The target is a G5 domain-containing protein from the Patescibacteria group.

Target sequence: MNGILIAPNEEFSLLEALGSVDGEHGYKQELVIKGDRTIPEYGGGLCQIGTTTFRAALRSGLPITQRRNHSYRVVYYEPAGMDATIYNPSPDMRFVNDTGYYILFTTRIEGDDLIFEFYGTKDGREVKIDPDPPAIYNVTSSGEPRYIETDELAPGVKKKVESSHKGADTYFKYTVTYPNGEVKEQDFYSHYVAWPEVWLIGRQPTTTPEVITDDNQNSPPL

Starting minibinder sequence: MSLKELIEKTADEIRSLFEKIANTDDPEERKRLRAEAREAFDEFFDYARRLRKEDPGSAPFVEEQIEKIFGPGGKQPFVIIIVARI

The two are predicted to dock like this:
Amino acid sequence: MNGILIAPNEEFSLLEALGSVDGEHGYKQELVIKGDRTIPEYGGGLCQIGTTTFRAALRSGLPITQRRNHSYRVVYYEPAGMDATIYNPSPDMRFVNDTGYYILFTTRIEGDDLIFEFYGTKDGREVKIDPDPPAIYNVTSSGEPRYIETDELAPGVKKKVESSHKGADTYFKYTVTYPNGEVKEQDFYSHYVAWPEVWLIGRQPTTTPEVITDDNQNSPPL
Amino acid sequence: MSLKELIEKTADEIRSLFEKIANTDDPEERKRLRAEAREAFDEFFDYARRLRKEDPGSAPFVEEQIEKIFGPGGKQPFVIIIVARI
Repeated sequence: MNGILIAPNEEFSLLEALGSVDGEHGYKQELVIKGDRTIPEYGGGLCQIGTTTFRAALRSGLPITQRRNHSYRVVYYEPAGMDATIYNPSPDMRFVNDTGYYILFTTRIEGDDLIFEFYGTKDGREVKIDPDPPAIYNVTSSGEPRYIETDELAPGVKKKVESSHKGADTYFKYTVTYPNGEVKEQDFYSHYVAWPEVWLIGRQPTTTPEVITDDNQNSPPL
Repeated sequence: MSLKELIEKTADEIRSLFEKIANTDDPEERKRLRAEAREAFDEFFDYARRLRKEDPGSAPFVEEQIEKIFGPGGKQPFVIIIVARI
């Protein structure tokens, strides 16, 4: 169980934090996750960490200084507009601890779970996310399904390998009201690209025999 | 001293250091106290890791001690737990 202290007025970098535990546990190297067909994003475990850190910072009312949404909507990270992807060295997930208190960030593995904890001290600030969930607009179709022929399936057999994702834009306003009455706002816009449904289909055998006109038996075999 | 007693002692030390840091105006003293708090946290987590191996049911005790660190002077702690990725 290792932890990172975030001092008052210090900027937290998730990529730096993940790197700082790397040598002790090989943690960063163990976060490389094989692609899951239900979550087609490269580095899926890192994206889960980015998303959960972003949402923790929002719930805590901390100023967000760096965030990037995923390229397309992923059902696993709903609601749309509240995800954050990370990839070393960029993009990163960053926030400032503008409380008068320390924040502790800890990580641990229990069985198949990666557990993140933030510990801090309440300073009486209030948080509003509006709309919640984020507004969705400019919805675009995923288009026609895409079919890719393969020899790995029996002829005519179909197997879905990618789910479709509609394109969309999202918006929410993040408002923090401090105990002294000061109000700070941030606007979060996200753009998601449409993605078609993708199927593999077993290649059909040729139904017309090919006639070979070359009678030379000395031709090399293939 | 048991691992639980060591954890309780280092938690008390860290809480005391946080109060000193909050009340100092001297940048050099603050830097020194922050380094001392970091060292005390490293000790705390070493004891906590060893206790977890010895007593797998010890997580609630360790969490309670961490919360005491973040509730100095009667302030309320917050805890956000996020479970991710299989």

All structures and binding outcomes here are computed predictions, not laboratory measurements.

The first mutant, F70E, replaces a ring on binder helix 3 that lies against target Y102, I103, L104, Y119 and G120. It is predicted to bind far more loosely than the start, which remains the working design. No reliable pose emerges, probably because a charge replaces a well-buried hydrophobic group.

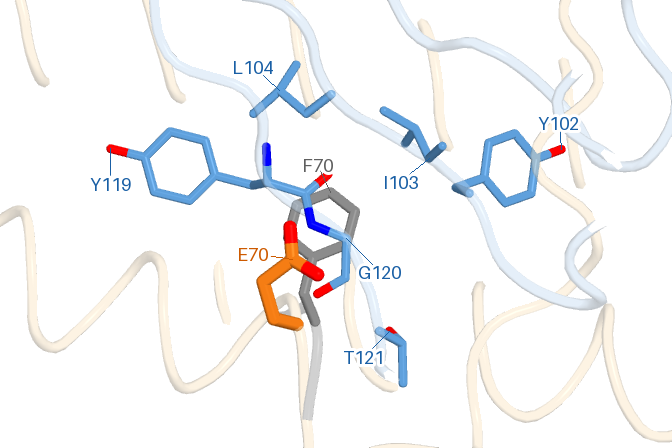
F70E overlaid on the earlier pose, with the old side chain gray, the new one orange and target residues, including Y102, L104 and Y119, blue. These views use one predicted model apiece and draw its polar contacts as dashes; the text follows the consensus of the predictions, so the two can differ.

R85M alters a binder strand residue that only grazes target Q48, D112 and D113. Predicted binding is about the same, and the substitution is not kept. Methionine still brushes both aspartates, suggesting that the arginine's charge adds little at this stage.

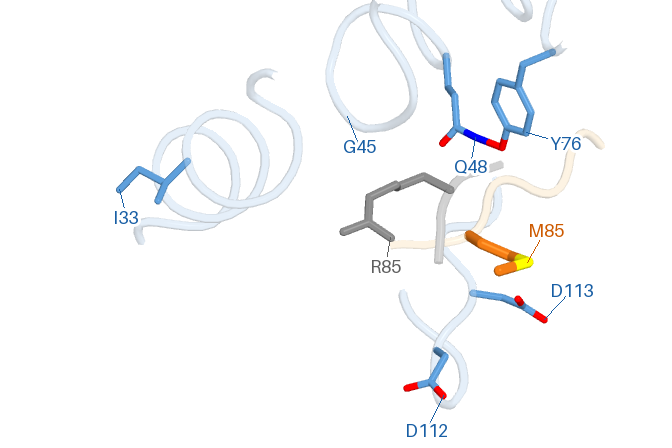
R85M beside target Q48, D112 and D113.

F78W/A84H changes two strand residues: F78 rests on target Y119 through K122, and A84 pairs its backbone with target L114. Engagement likely intensifies, and this becomes the working design. Both keep their backbone hydrogen bonds, while W78 also reaches target S60, I103 and F118 and bonds to the T121 backbone, and H84 hydrogen-bonds to target Q48. Fuller packing and new polar bonds may both help, but neither substitution is tested alone here.

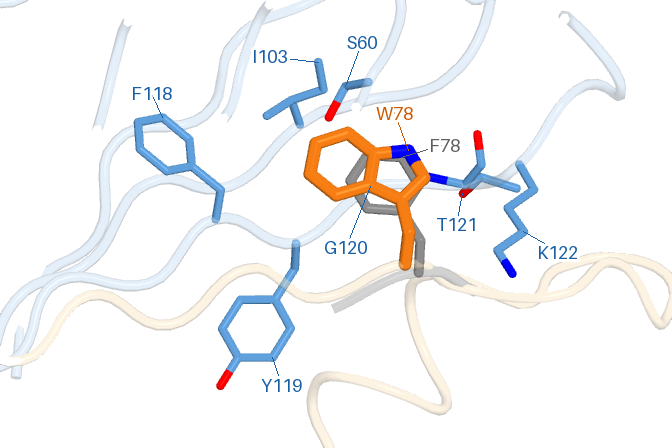
F78W among target S60, I103, F118 and Y119.

F18D/E63W replaces a helix 1 ring touching target Y102 and a helix 3 glutamate salt-bridged to target R108. The bottom line is a prediction of much poorer binding, so both are dropped. The complex cannot be modelled with confidence; lost aromatic packing, the lost bridge or tryptophan's bulk could be responsible.

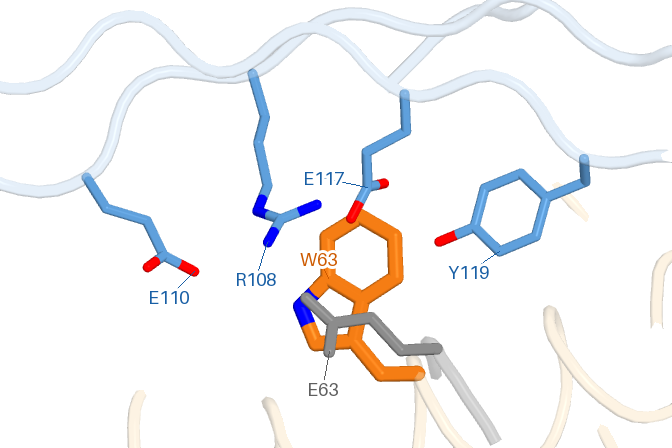
E63W overlaid on the earlier pose, near target R108, E110 and E117.

F18Y/R34K revisits the ring against target Y102 and changes a helix 2 arginine that skims target A7, P8 and Y102. The mutant is likely a far looser binder and is set aside. It has no dependable pose, so contacts cannot explain why two conservative changes together cost so much.

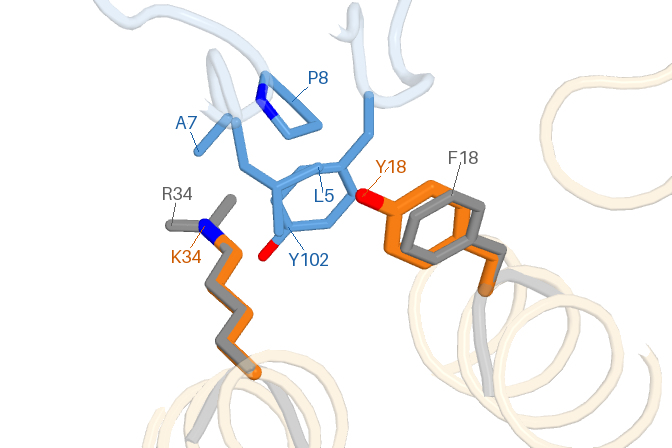
F18Y/R34K overlaid on the earlier pose, near target L5, A7, P8 and Y102.

R52Q/P77S removes a positive charge near target R108 and a proline lightly touching target G120, T121 and K122. Binding is predicted to be weaker, and neither is retained. Q52 just reaches target M1, and S77 brushes target G120 and K122. Losing proline's rigidity may outweigh any relief of repulsion, though the effects are not separated.

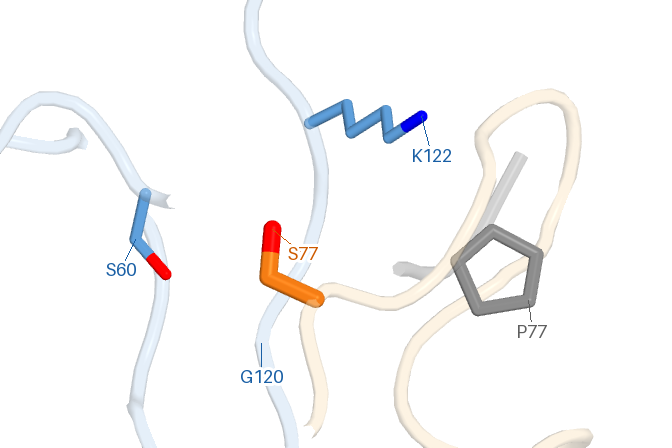
P77S near target S60, G120 and K122, with the old binder overlaid on the new pose.

I80T changes a strand residue that sits against target A56 and pairs with the F118 backbone. Engagement likely remains steady, and the working design keeps isoleucine. Threonine preserves both contacts and hydrogen-bonds to target S60, which may offset its smaller hydrophobic surface.

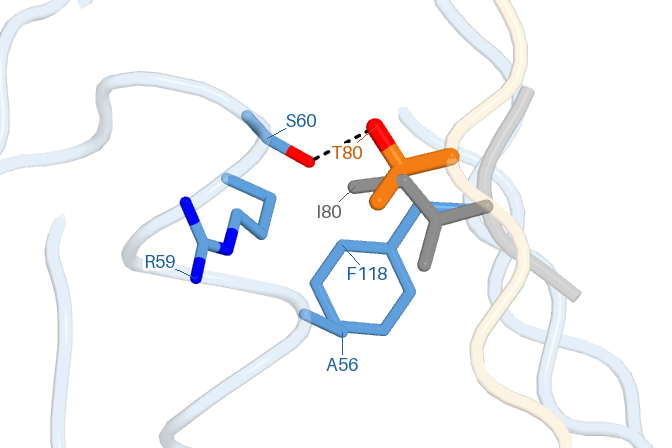
I80T with target A56, R59, S60 and F118.

R49F replaces a helix 2 arginine hydrogen-bonded to target N2. The predicted result is much poorer binding, so arginine stays. No trustworthy placement is found, perhaps because a rigid ring cannot supply that polar contact.

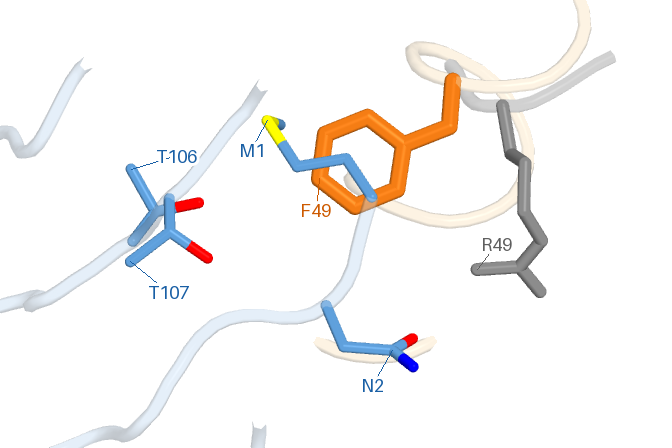
R49F overlaid on the earlier pose, near target M1, N2 and T106.

I80V trims the side chain facing target A56. The binder is likely looser than the working design, which stands. Valine keeps that contact and the backbone pairing, but W78 loses its bond to the target T121 backbone and some packing lapses elsewhere. Unlike the similarly sized threonine, valine has no hydroxyl that might compensate for lost bulk.

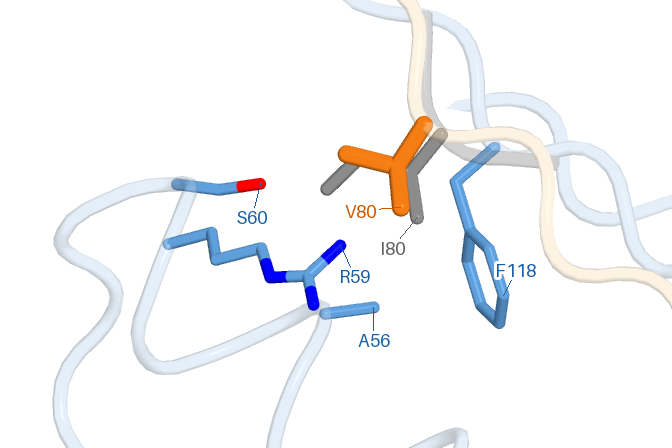
I80V with target A56, R59, S60 and F118.

I81R changes a strand isoleucine lying against target E117. Binding is predicted to be stronger, and R81 joins the working design. It forms a salt bridge with target E117, hydrogen-bonds to Y119 and lies along I115. This chemical match apparently outweighs the nearby positive charge of target R108.

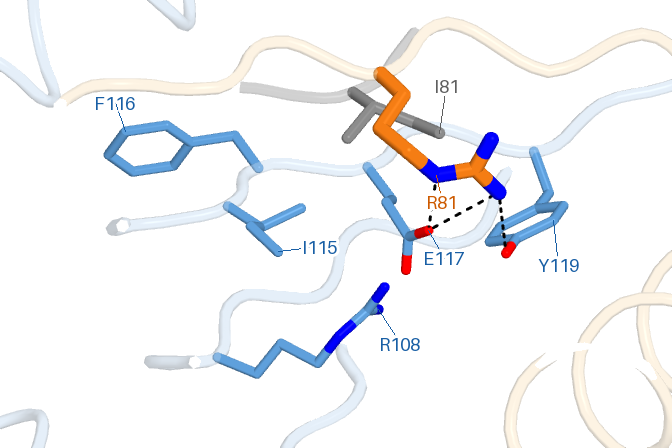
I81R among target R108, I115, E117 and Y119.

P77Y/I86R alters the proline skimming target G120 through K122 and the terminal isoleucine nestled against target I109, D112, D113 and L114. Engagement likely fades sharply, and the pair is discarded. Y77 makes only glancing contact, R86 no longer rests on target I109 or D113, and binder E63 loses its bridge to target R108. Disturbed hydrophobic packing at the terminus is one plausible cause.

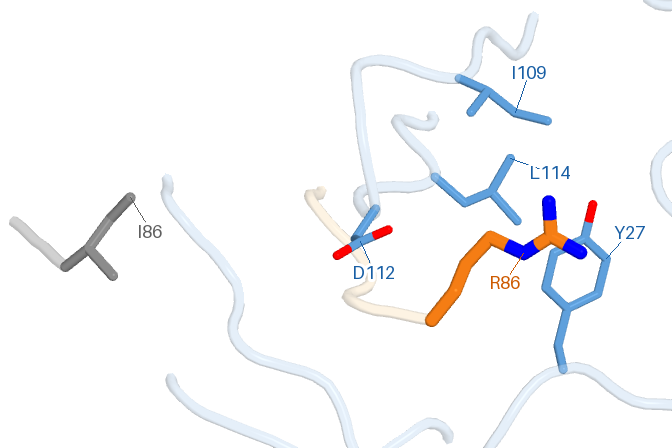
I86R near target I109, D112 and L114, with the old binder overlaid on the new pose.

Q76M changes a loop residue whose backbone bonds to that of target K122. The computed verdict is much poorer binding, so glutamine stays. Methionine keeps the bond and adds packing against that lysine, leaving the loss unexplained by contacts.

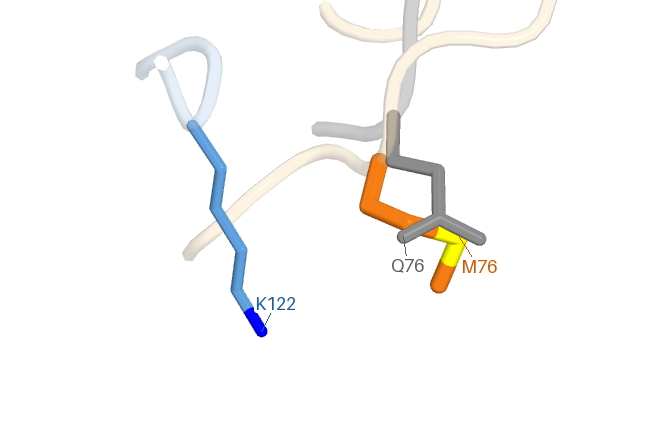
Q76M beside target K122.

H84V removes the histidine hydrogen-bonded to target Q48. The mutant likely binds on par with the working design, which keeps histidine. Valine retains backbone pairing with target L114 and meets F116, possibly trading a polar bond for comparable packing.

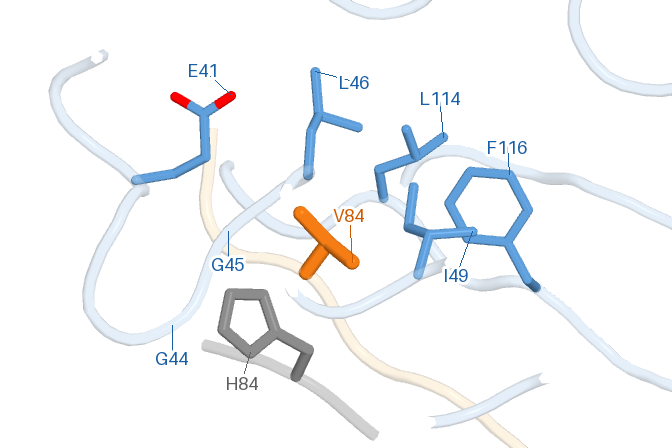
H84V near target I49, L114 and F116.

R81F replaces the arginine bonded to target E117 and Y119. Binding is expected to be far weaker, and arginine remains. No convincing pose results. A ring cannot form the salt bridge, and may fit this site less readily than the original isoleucine.

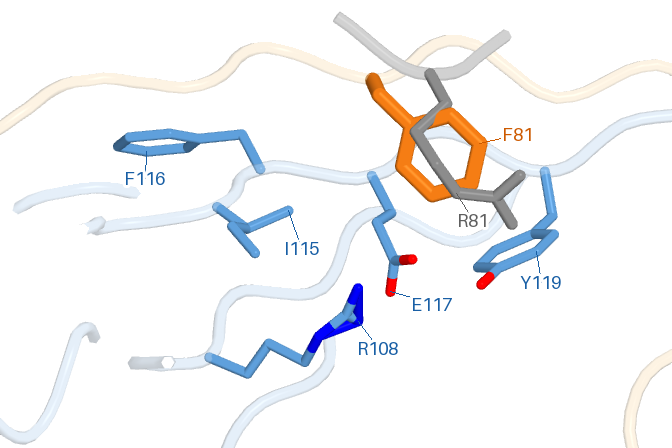
R81F with target R108, I115, E117 and Y119.

F70K puts lysine in place of the ring seated among target Y102, I103, L104 and Y119. Engagement likely falls steeply, so the substitution is dropped. As with glutamate, the binder cannot be placed reliably, suggesting that this hydrophobic patch tolerates neither charge.

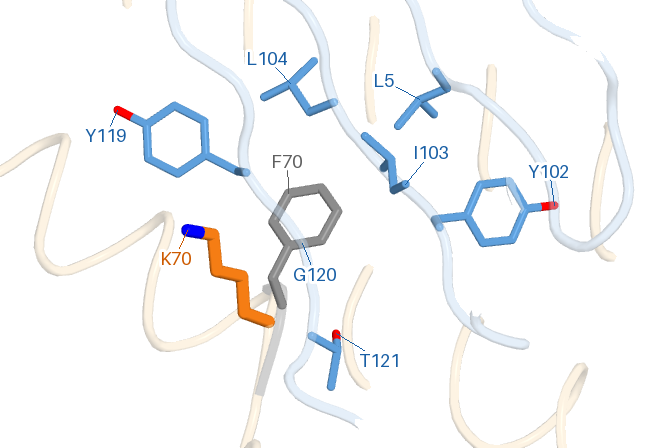
F70K overlaid on the earlier pose, among target Y102, I103, L104 and Y119.

I82R changes a strand residue that touches target T52 and pairs with the F116 backbone. The bottom line is improved predicted binding, and R82 enters the working design. Both contacts persist, although arginine sits near target R59 and binder H84 loses its hydrogen bond to target Q48. These contacts do not account for the gain.

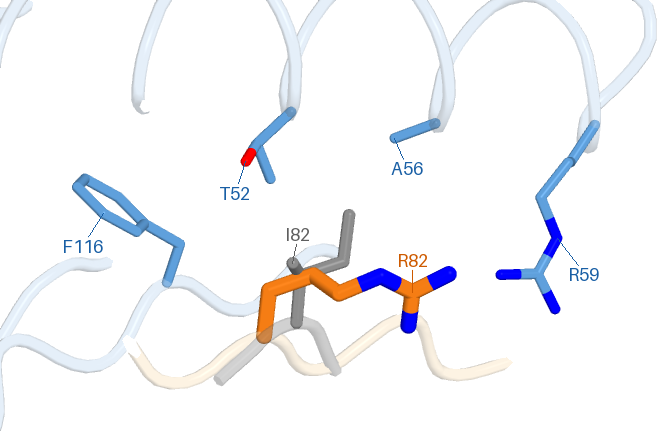
I82R with target T52, A56, R59 and F116.

I86R, now alone, replaces the isoleucine against target I109, D112 and L114. The binder is likely far looser, and isoleucine is retained. Arginine bonds to the target G111 backbone but leaves L114, while binder R85 loses its packing against target D112. Each mutant carrying R86 gives up a hydrophobic contact, which suggests this position needs a nonpolar side chain.

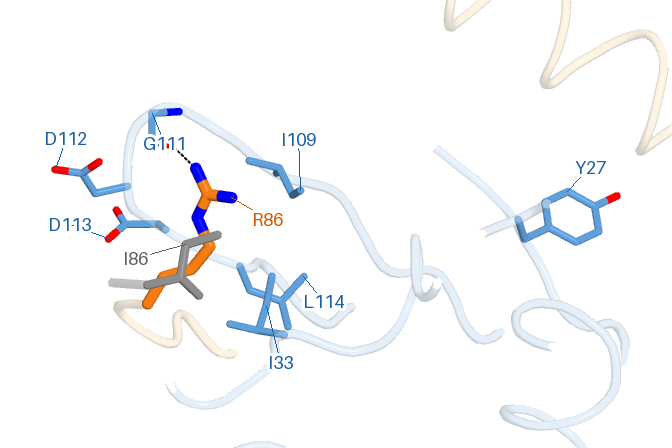
I86R among target I109, G111, D112 and L114.

The best design overall carries F78W/I81R/I82R/A84H and has a confidently modelled interface, with far stronger predicted binding than the start.

Final sequence: MSLKELIEKTADEIRSLFEKIANTDDPEERKRLRAEAREAFDEFFDYARRLRKEDPGSAPFVEEQIEKIFGPGGKQPWVIRRVHRI

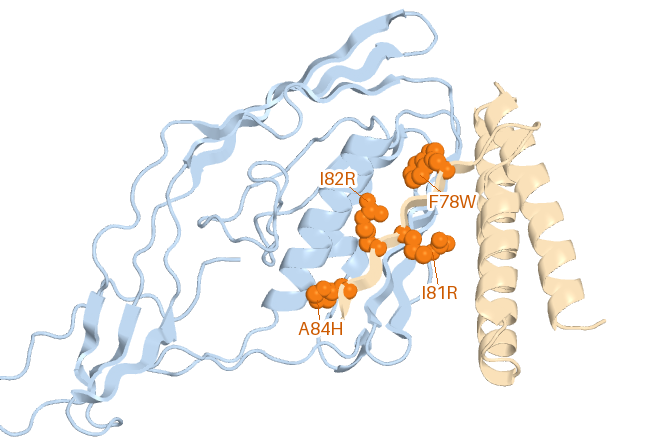
The whole final complex, with the target pale blue, the binder pale orange and side chains that differ from the start as orange spheres.

The predictions favor a binder whose strand and flanking loops pair backbone to backbone with target D112 through K122, while its helices cover the hydrophobic surface around target Y102, L104 and Y119. On the helices, they favor keeping aromatic F70 and hydrogen-bonding R49. Binder F41 and F45 also cover that surface but are untested, and F18, R34, R52, E63 and P77 are supported only by paired substitutions.

Along the binder strand, they favor arginine at 81 facing target E117, arginine at 82 for unclear reasons, and a large aromatic at 78, although W78 is tested only together with H84. Position 80 accepts isoleucine or threonine, 84 histidine or valine, and 85 arginine or, in the starting design, methionine. The flanking loops do best with glutamine at 76 and hydrophobic isoleucine at 86. The predictions argue against either charge at 70, phenylalanine at 49 or 81, methionine at 76, valine at 80 and arginine at 86.